Q: The target is an anti-sigma factor from Pseudonocardiaceae.

Target sequence: MTKPEQPDPSGDEIEVRVAADAAQLPMLRAITSAVAMRQDHNLDSIADLKMAVDEACSMLVLRAIAGSILTVRYTPKNEIKVVATALSDTDDWPDTGAFSWHVLTTLTDSLDAGVSQAPADPGGHLLWIEVTKRNAAGGE

Starting minibinder: MSEYERRALERAKKFFDGDEEVAREILELLERLDAGEDDNPFLEIIKRTKNGVETLVDAPLSELRRR

Co-folded model of the target and the binder:
């Protein structure tokens, strides 16, 4: 039992892969709403998570290499975890001084972000951002 | 409603655990993207369960377009 990394498939995971383009944000908002509703989140929590995913993905899209893929993965358990990634030419991420970052801290129960090495593109950076949102019934 | 539309709705409903309202919203958004000014061809929407992978969309959006 020593695998260094493996997915956690204990709940249904939804993965969306789209062009890194603002035109895809309405689709991401709809899927986010569906995930949160399935997990019995209240309307305020659903709205907060939708805004958080919208803001996080907007920050990534601004930095993504043209023609690259935005990946958003939802892991719905006791709390919903959303991880978004994009390939970028910059490793100047996250911008914790940005207004968008402060908005994210207000909307979510946890927020983390970082840069990983792009596996197949030297000079490319994989930007990631992770947010979580708890079900209001389980605690505020 | 055409046979194609009916099958698409049933697939989307299954993907979203029987939620017809969500299924219709997602299909409407897919239709708007296909009719939009920028036909970006890549979209994948998949669900990973303990029993395997279920796919809602794994084709270029241009293939959803009709003449």
């Amino acid at each position: 039992m020593t695998k260094p990394e493996q997915p956690d498939p204990s709940g249904d995971e939804i993965e969306v892969r789209v062009a890194a383009d603002a035109a895809q944000l309405p689709m991401l908002r709809a899927i986010t709403s569906a995930v949160a509703m399935r997990q019995d989140h209240n309307l305020d929590s659903i709205a907060d998570l939708k805004m958080a995913v919208d803001e996080a993905c907007s920050m990534l899209v601004l930095r993504a290499i043209a023609g690259s893929i935005l990946t958003v993965r939802y892991t719905p358990k006791n709390e919903i975890k959303v991880v978004a990634t994009a390939l970028s030419d910059t490793d100047d991420w996250p911008d914790t001084g940005a207004f968008s970052w402060h908005v994210l801290t207000t909307l979510t129960d946890s927020l983390d972000a970082g840069v990983s090495q792009a596996p197949a593109d030297p000079g490319g950076h994989l930007l990631w951002i992770e947010v979580t949102k708890r079900n209001a019934a389980g605690g505020e | 409603m055409s046979e194609y539309e009916r099958r698409a709705l049933e697939r989307a409903k299954k993907f979203f655990d029987g939620d017809e309202e969500v299924a219709r919203e997602i299909l409407e958004l897919l239709e708007r993207l296909d009719a939009g000014e920028d036909d970006n061809p890549f979209l994948e929407i998949i669900k990973r369960t303990k029993n395997g992978v279920e796919t809602l969309v794994d084709a270029p959006l241009s293939e959803l377009r009709r003449r």

A: Every structure and outcome here reflects a computed view of the interface, not a laboratory measurement.

Q: What happens when the binder takes F to L at position 15, L to E at position 29 and K to H at position 47?

A: Predicted affinity is much lower than for the starting design, our reference. There, binder F15 lies against target I14, L29 against target P26 and M27, and K47 against target D12 and I14. The mutant has no reliable placement, so its contacts cannot identify the cause.

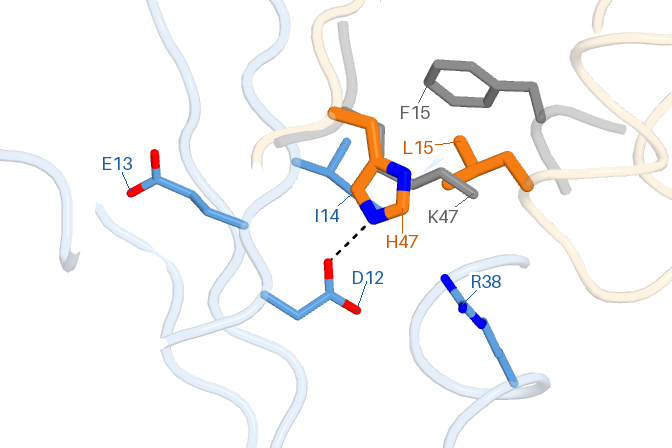
Binder K to H at position 47 and F to L at position 15, with old side chains gray, new ones orange, and target D12, E13, I14 and R38 blue. Each close-up shows one of several predicted models, with close polar atoms joined by dashes; the description keeps to bonds found in a majority of the models.

Q: And F to L at position 15 alone?

A: This gives much lower predicted affinity, with no dependable pose. The smaller leucine may be unable to replace the aromatic ring, which reaches from the binder's first helix to target I14.

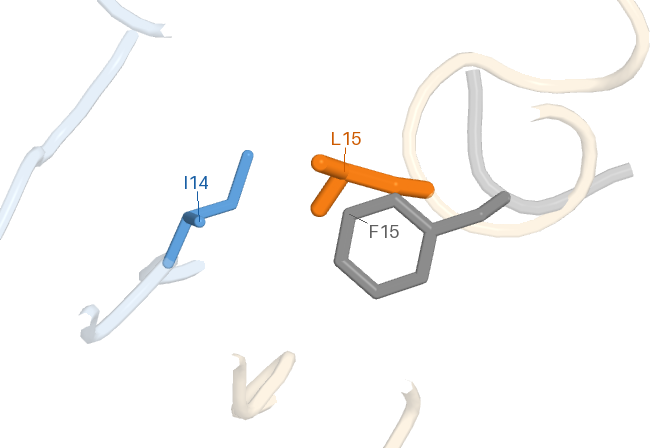
Binder F to L at position 15, beside target I14.

Q: What about F to L at position 15 with E to L at position 25?

A: Predicted affinity is again much lower. E25, in the binder's second helix, normally meets target A30, but the new contacts are uncertain. Since L15 alone causes a large loss, this says little about L25.

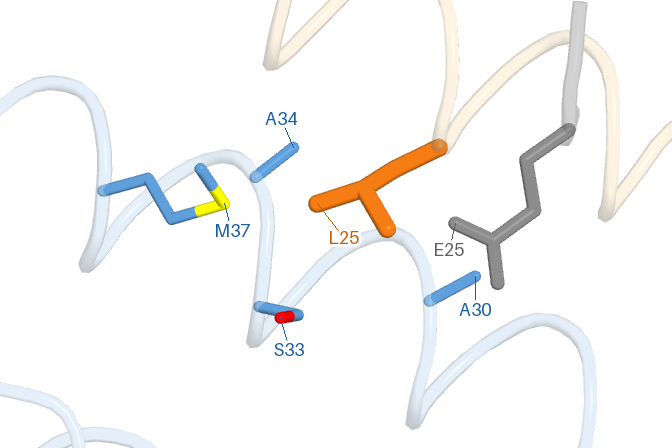
Binder E to L at position 25, with target A30, S33, A34 and M37.

Q: How does L to E at position 29 fare by itself?

A: Predicted affinity is about unchanged, and the reference stays. Glutamate still rests against target P26 and M27, perhaps because its methylene groups stand in for leucine. Binder N40 loses contact with target A19.

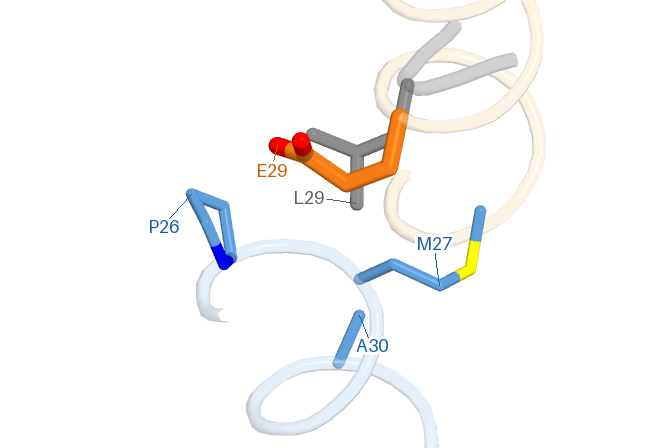
Binder L to E at position 29, with target P26, M27 and A30.

Q: What of N to L at position 40, R to K at position 48 and T to I at position 49?

A: The mutant has much lower predicted affinity and no clear pose. In the reference, binder N40 touches target A19 and T49 touches target D12, while R48 makes a backbone hydrogen bond with target E13 and a salt bridge with target E15. Lysine keeps the charge with a shorter reach, but no substitution can be singled out.

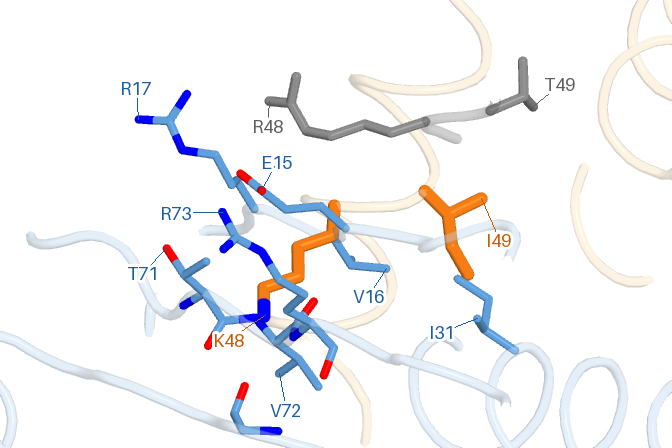
Binder R to K at position 48 and T to I at position 49, overlaid on the reference pose near target E15, V16 and R17.

Q: Suppose we take F to Y at position 15, D to E at position 19 and R to D at position 48?

A: Predicted affinity is far lower, and the placement is unresolved. Binder D19 only grazes target M37 to begin with. An acid at position 48 could repel target E15, though the added hydroxyl near target I14 may also matter.

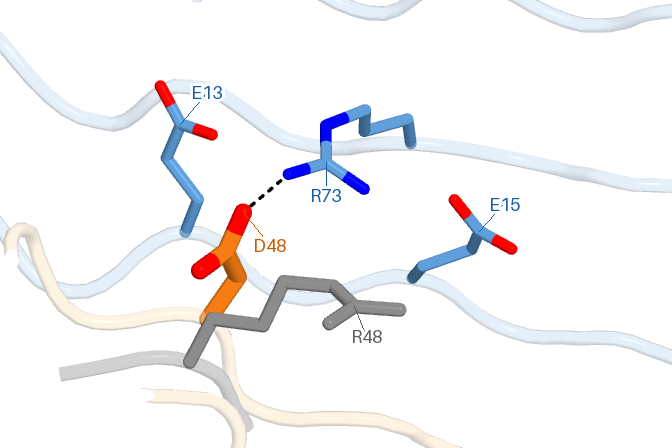
Binder R to D at position 48, with target E13, E15 and R73.

Q: And F to D at position 42, E to Q at position 44 and K to W at position 47?

A: These leave predicted affinity much lower. The binder gives up a ring against target R17 and I69, loses the charge that pairs with target R17, and gains bulk near target D12 and I14. Without a trustworthy pose, any could be responsible.

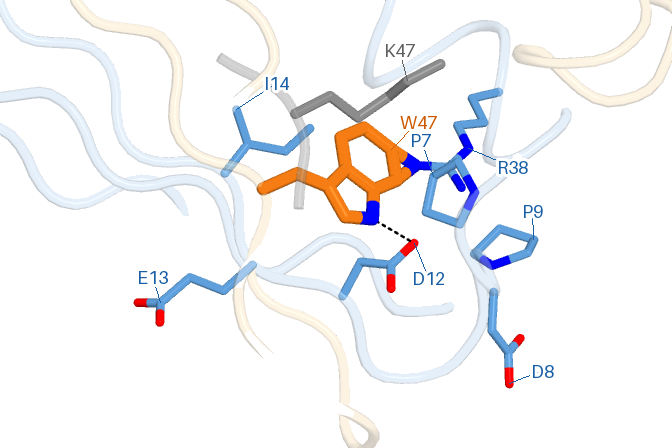
Binder K to W at position 47, near target D12, I14 and R38.

Q: What follows from L to P at position 29, D to L at position 38 and K to Y at position 47?

A: Much lower predicted affinity, with no settled pose. Removing binder D38 should ease repulsion from target D21, but proline may distort the helix facing target P26 and M27. The tyrosine's share is unknown.

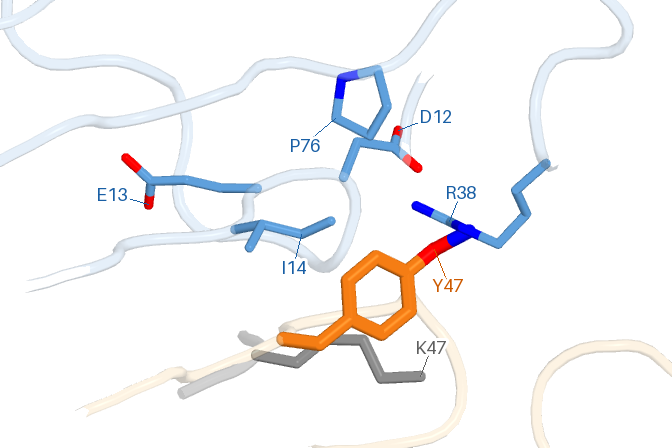
Binder K to Y at position 47, near target D12, I14 and R38.

Q: How about E to P at position 44?

A: Predicted affinity is lower. E44, on the binder's strand, holds target R17 through both a salt bridge and backbone hydrogen bonding. Proline lacks the charge and the backbone NH, a plausible explanation, although the mutant's pose is uncertain.

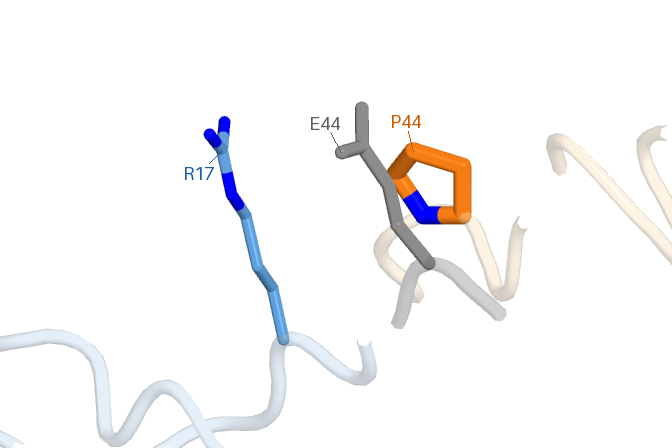
Binder E to P at position 44, beside target R17.

Q: What do V to K at position 22, L to Y at position 29 and I to M at position 45 do?

A: They make predicted affinity much lower, leaving no reliable pose. The original side chains cover nonpolar surface: V22 on target A34, L29 on target P26 and M27, and I45 on target V16 and I31. Added charge or altered shape may fit poorly there.

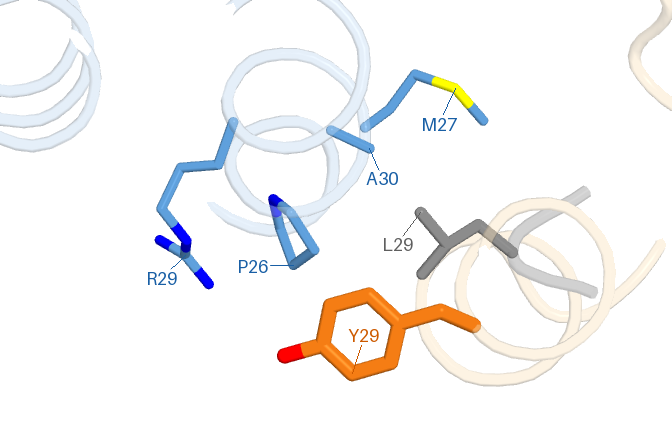
Binder L to Y at position 29, overlaid on the reference pose near target P26, M27 and A30.

Q: And I to R at position 26, L to Y at position 29 and I to L at position 45?

A: Here too predicted affinity is far lower and the placement unclear. Binder I26 sits on target M27 and A30, where burying arginine could be costly, but its effect is not isolated.

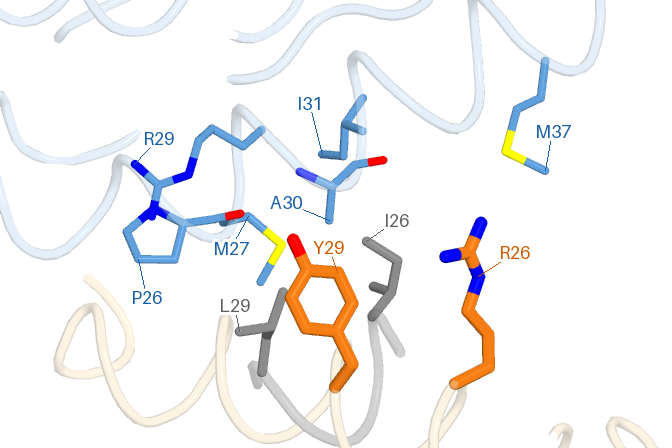
Binder I to R at position 26 and L to Y at position 29, overlaid on the reference pose near target M27, A30 and I31.

Q: What about F to Y at position 16?

A: That one hydroxyl makes predicted affinity much lower. Binder F16, in the first helix, rests on target A34. No convincing pose emerges for tyrosine, whose polar tip may lack room or a hydrogen-bond partner.

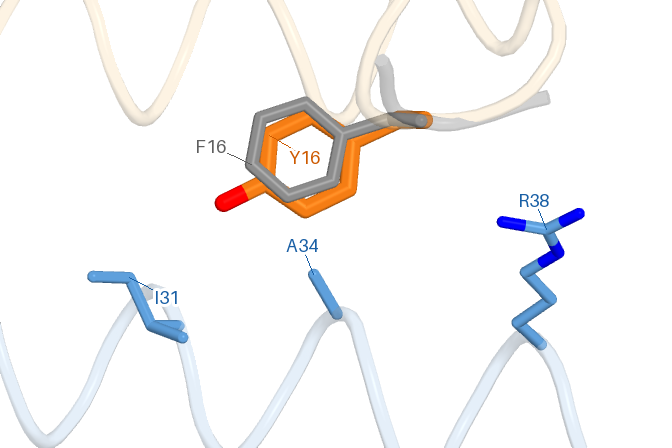
Binder F to Y at position 16, with target I31, A34 and R38.

Q: What happens with P to A at position 41 and F to I at position 42?

A: Predicted affinity is higher, and this mutant becomes the reference. In this binder loop, P41 has no steady contact, whereas A41 makes a backbone hydrogen bond with target A19, possibly because alanine restores an NH. I42 meets target V18 and M27 in place of R17 and I69. Binder L43 also gains a backbone bond with target R17, and binder D38 no longer crowds the like charge of target D21. Neither substitution can take sole credit.

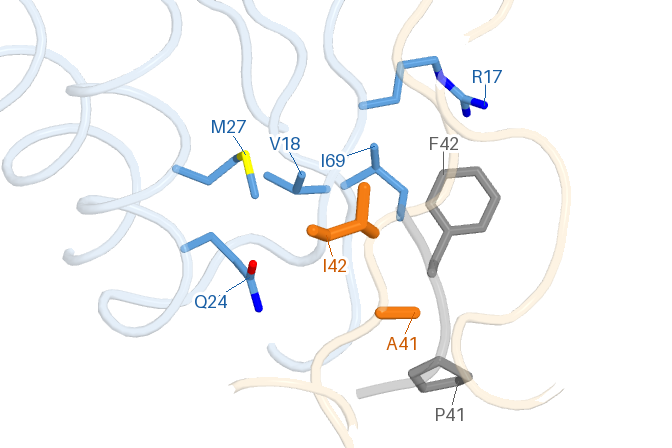
Binder F to I at position 42 and P to A at position 41, near target R17, V18, M27 and I69.

Q: What of E to L at position 25, L to E at position 29 and L to I at position 33?

A: Together they give higher predicted affinity and are carried into the reference. Along the binder's second helix, L25 trades packing on target A30 for light contact with A30, S33, A34 and M37. E29 lies on target M27 and A30 rather than P26 and M27, and I33 reaches target M27 where leucine only brushes Q24. Binder V22 and I26 gain target M37 and I31 respectively, suggesting that the helix fits this largely nonpolar face better.

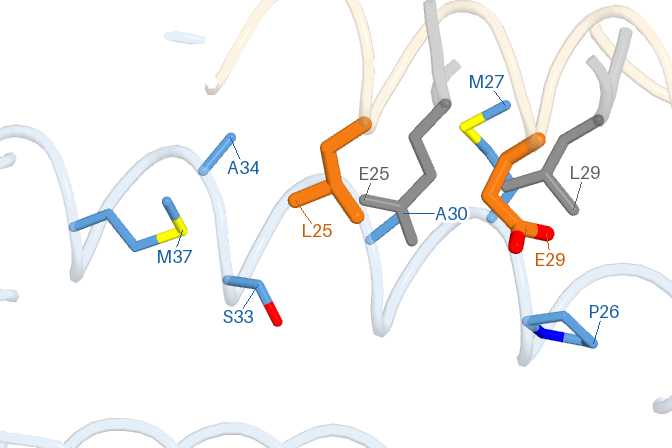
Binder L to E at position 29 and E to L at position 25, near target M27, A30, A34 and M37.

Q: And K to H at position 47 alone?

A: Predicted affinity is higher, so H47 joins the reference. Lysine leans on target I14, while histidine hydrogen-bonds to target D12. The pose shifts: binder F15 gains packing and a backbone hydrogen bond with target R38, F16 reaches target I31, and binder D17 loses its salt bridge to R38. The benefit may come from this repositioning as well as from histidine's bond.

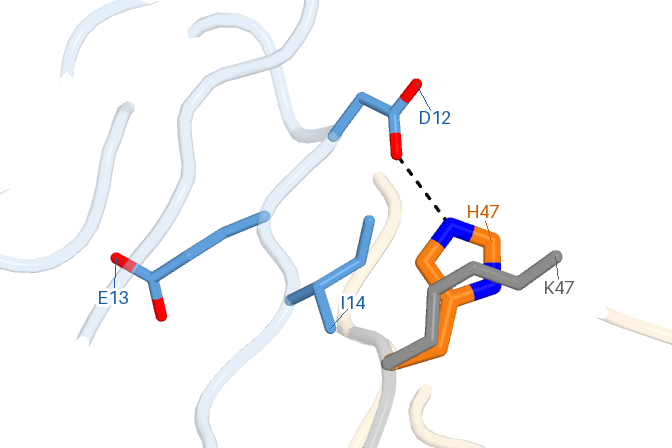
Binder K to H at position 47, with target D12, E13 and I14.

Q: How do R to E at position 7, F to L at position 15 and T to S at position 49 fare?

A: Predicted affinity is about level, and the reference stands. Binder position 7 has no steady contact either way. L15 keeps target I14 and the backbone bond to target R38, but loses the packing on R38. S49 gives up a backbone bond with target G11. Binder F16 now touches target I14, which may help explain why leucine seems tolerated here, unlike in the starting design.

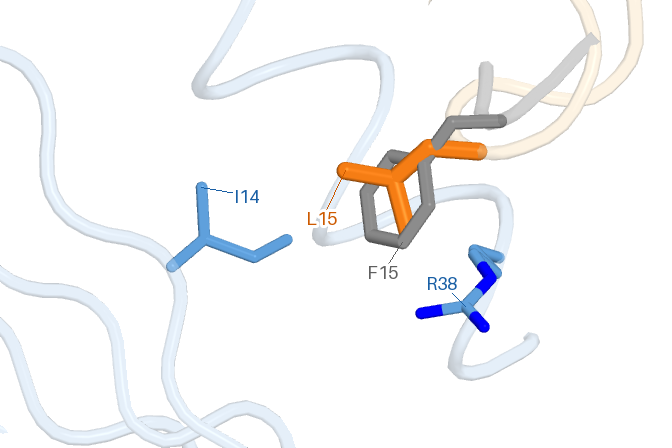
Binder F to L at position 15, with target I14 and R38.

Q: What about F to L at position 15, E to D at position 29 and T to S at position 49?

A: This combination has lower predicted affinity. Binder L15 and S49 behave as in the previous mutant, casting suspicion on the shorter D29, though position 7 also differs. Aspartate keeps glutamate's hydrogen bond to target Q24 and its packing on M27, so the contacts do not explain the loss.

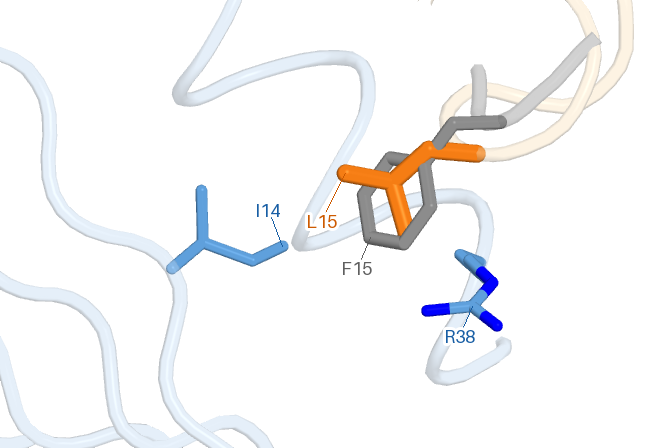
Binder F to L at position 15, beside target I14 and R38.

Q: And L to D at position 43 with I to H at position 46?

A: Predicted affinity is much lower, despite new polar contacts. Binder D43 forms a salt bridge and a backbone bond with target R17, and H46 adds a hydrogen bond to target E15. But L43's contact with target M27 disappears, and a shifted pose takes binder F15 off target R38 and F16 off target I31. The lost packing probably outweighs the gains.

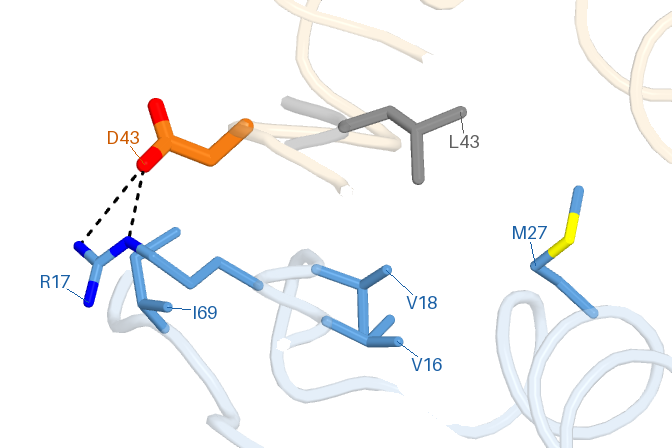
Binder L to D at position 43, near target R17, V18 and M27.

Q: What does F to L at position 15 with D to E at position 34 do?

A: It leaves predicted affinity essentially unchanged, and neither substitution is kept. Binder position 34 makes no steady contact in either form. L15 again loses packing on target R38, perhaps offset by binder F16 and H47 settling against target I14.

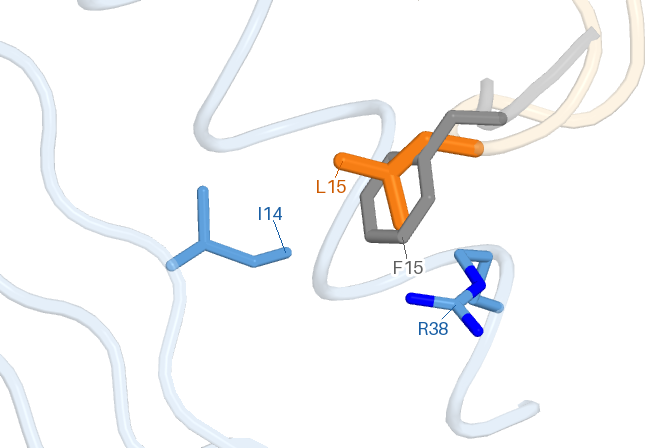
Binder F to L at position 15, near target I14 and R38.

Q: Which design comes out best overall?

A: The reference carrying L25, E29, I33, A41, I42 and H47, with much higher predicted affinity than the start and a confidently modelled interface.

Its sequence: MSEYERRALERAKKFFDGDEEVARLILEELERIDAGEDDNAILEIIHRTKNGVETLVDAPLSELRRR

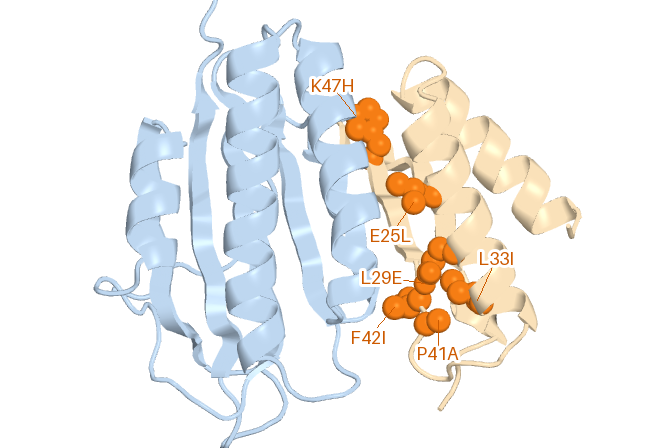
The whole final complex, with the target pale blue, the binder pale orange and side chains that differ from the start as orange spheres.

Q: What does this target want from a binder?

A: The predictions favor a strand whose backbone, at binder positions 44, 46 and 48, pairs with target R17, E15 and E13. Complementary side chains accompany it: acidic E44 for target R17, basic R48 for target E13 and E15, and hydrogen-bonding H47 for target D12. In the preceding binder loop, A41 and I42 are favored as a pair.

They also favor nonpolar cover for target I14, V16, M27, A30, I31 and A34, supplied by binder F15, F16, V22, L25, L43 and I45. Phenylalanine is the safer choice at position 15, since leucine is tolerated only in the improved background, and glutamate suits position 29.

They disfavor tyrosine at binder position 16 and proline at 44. Less certainly, because the substitutions come in groups, they argue against positive charge at 22 or 26 and aspartate at 29, 42, 43 or 48.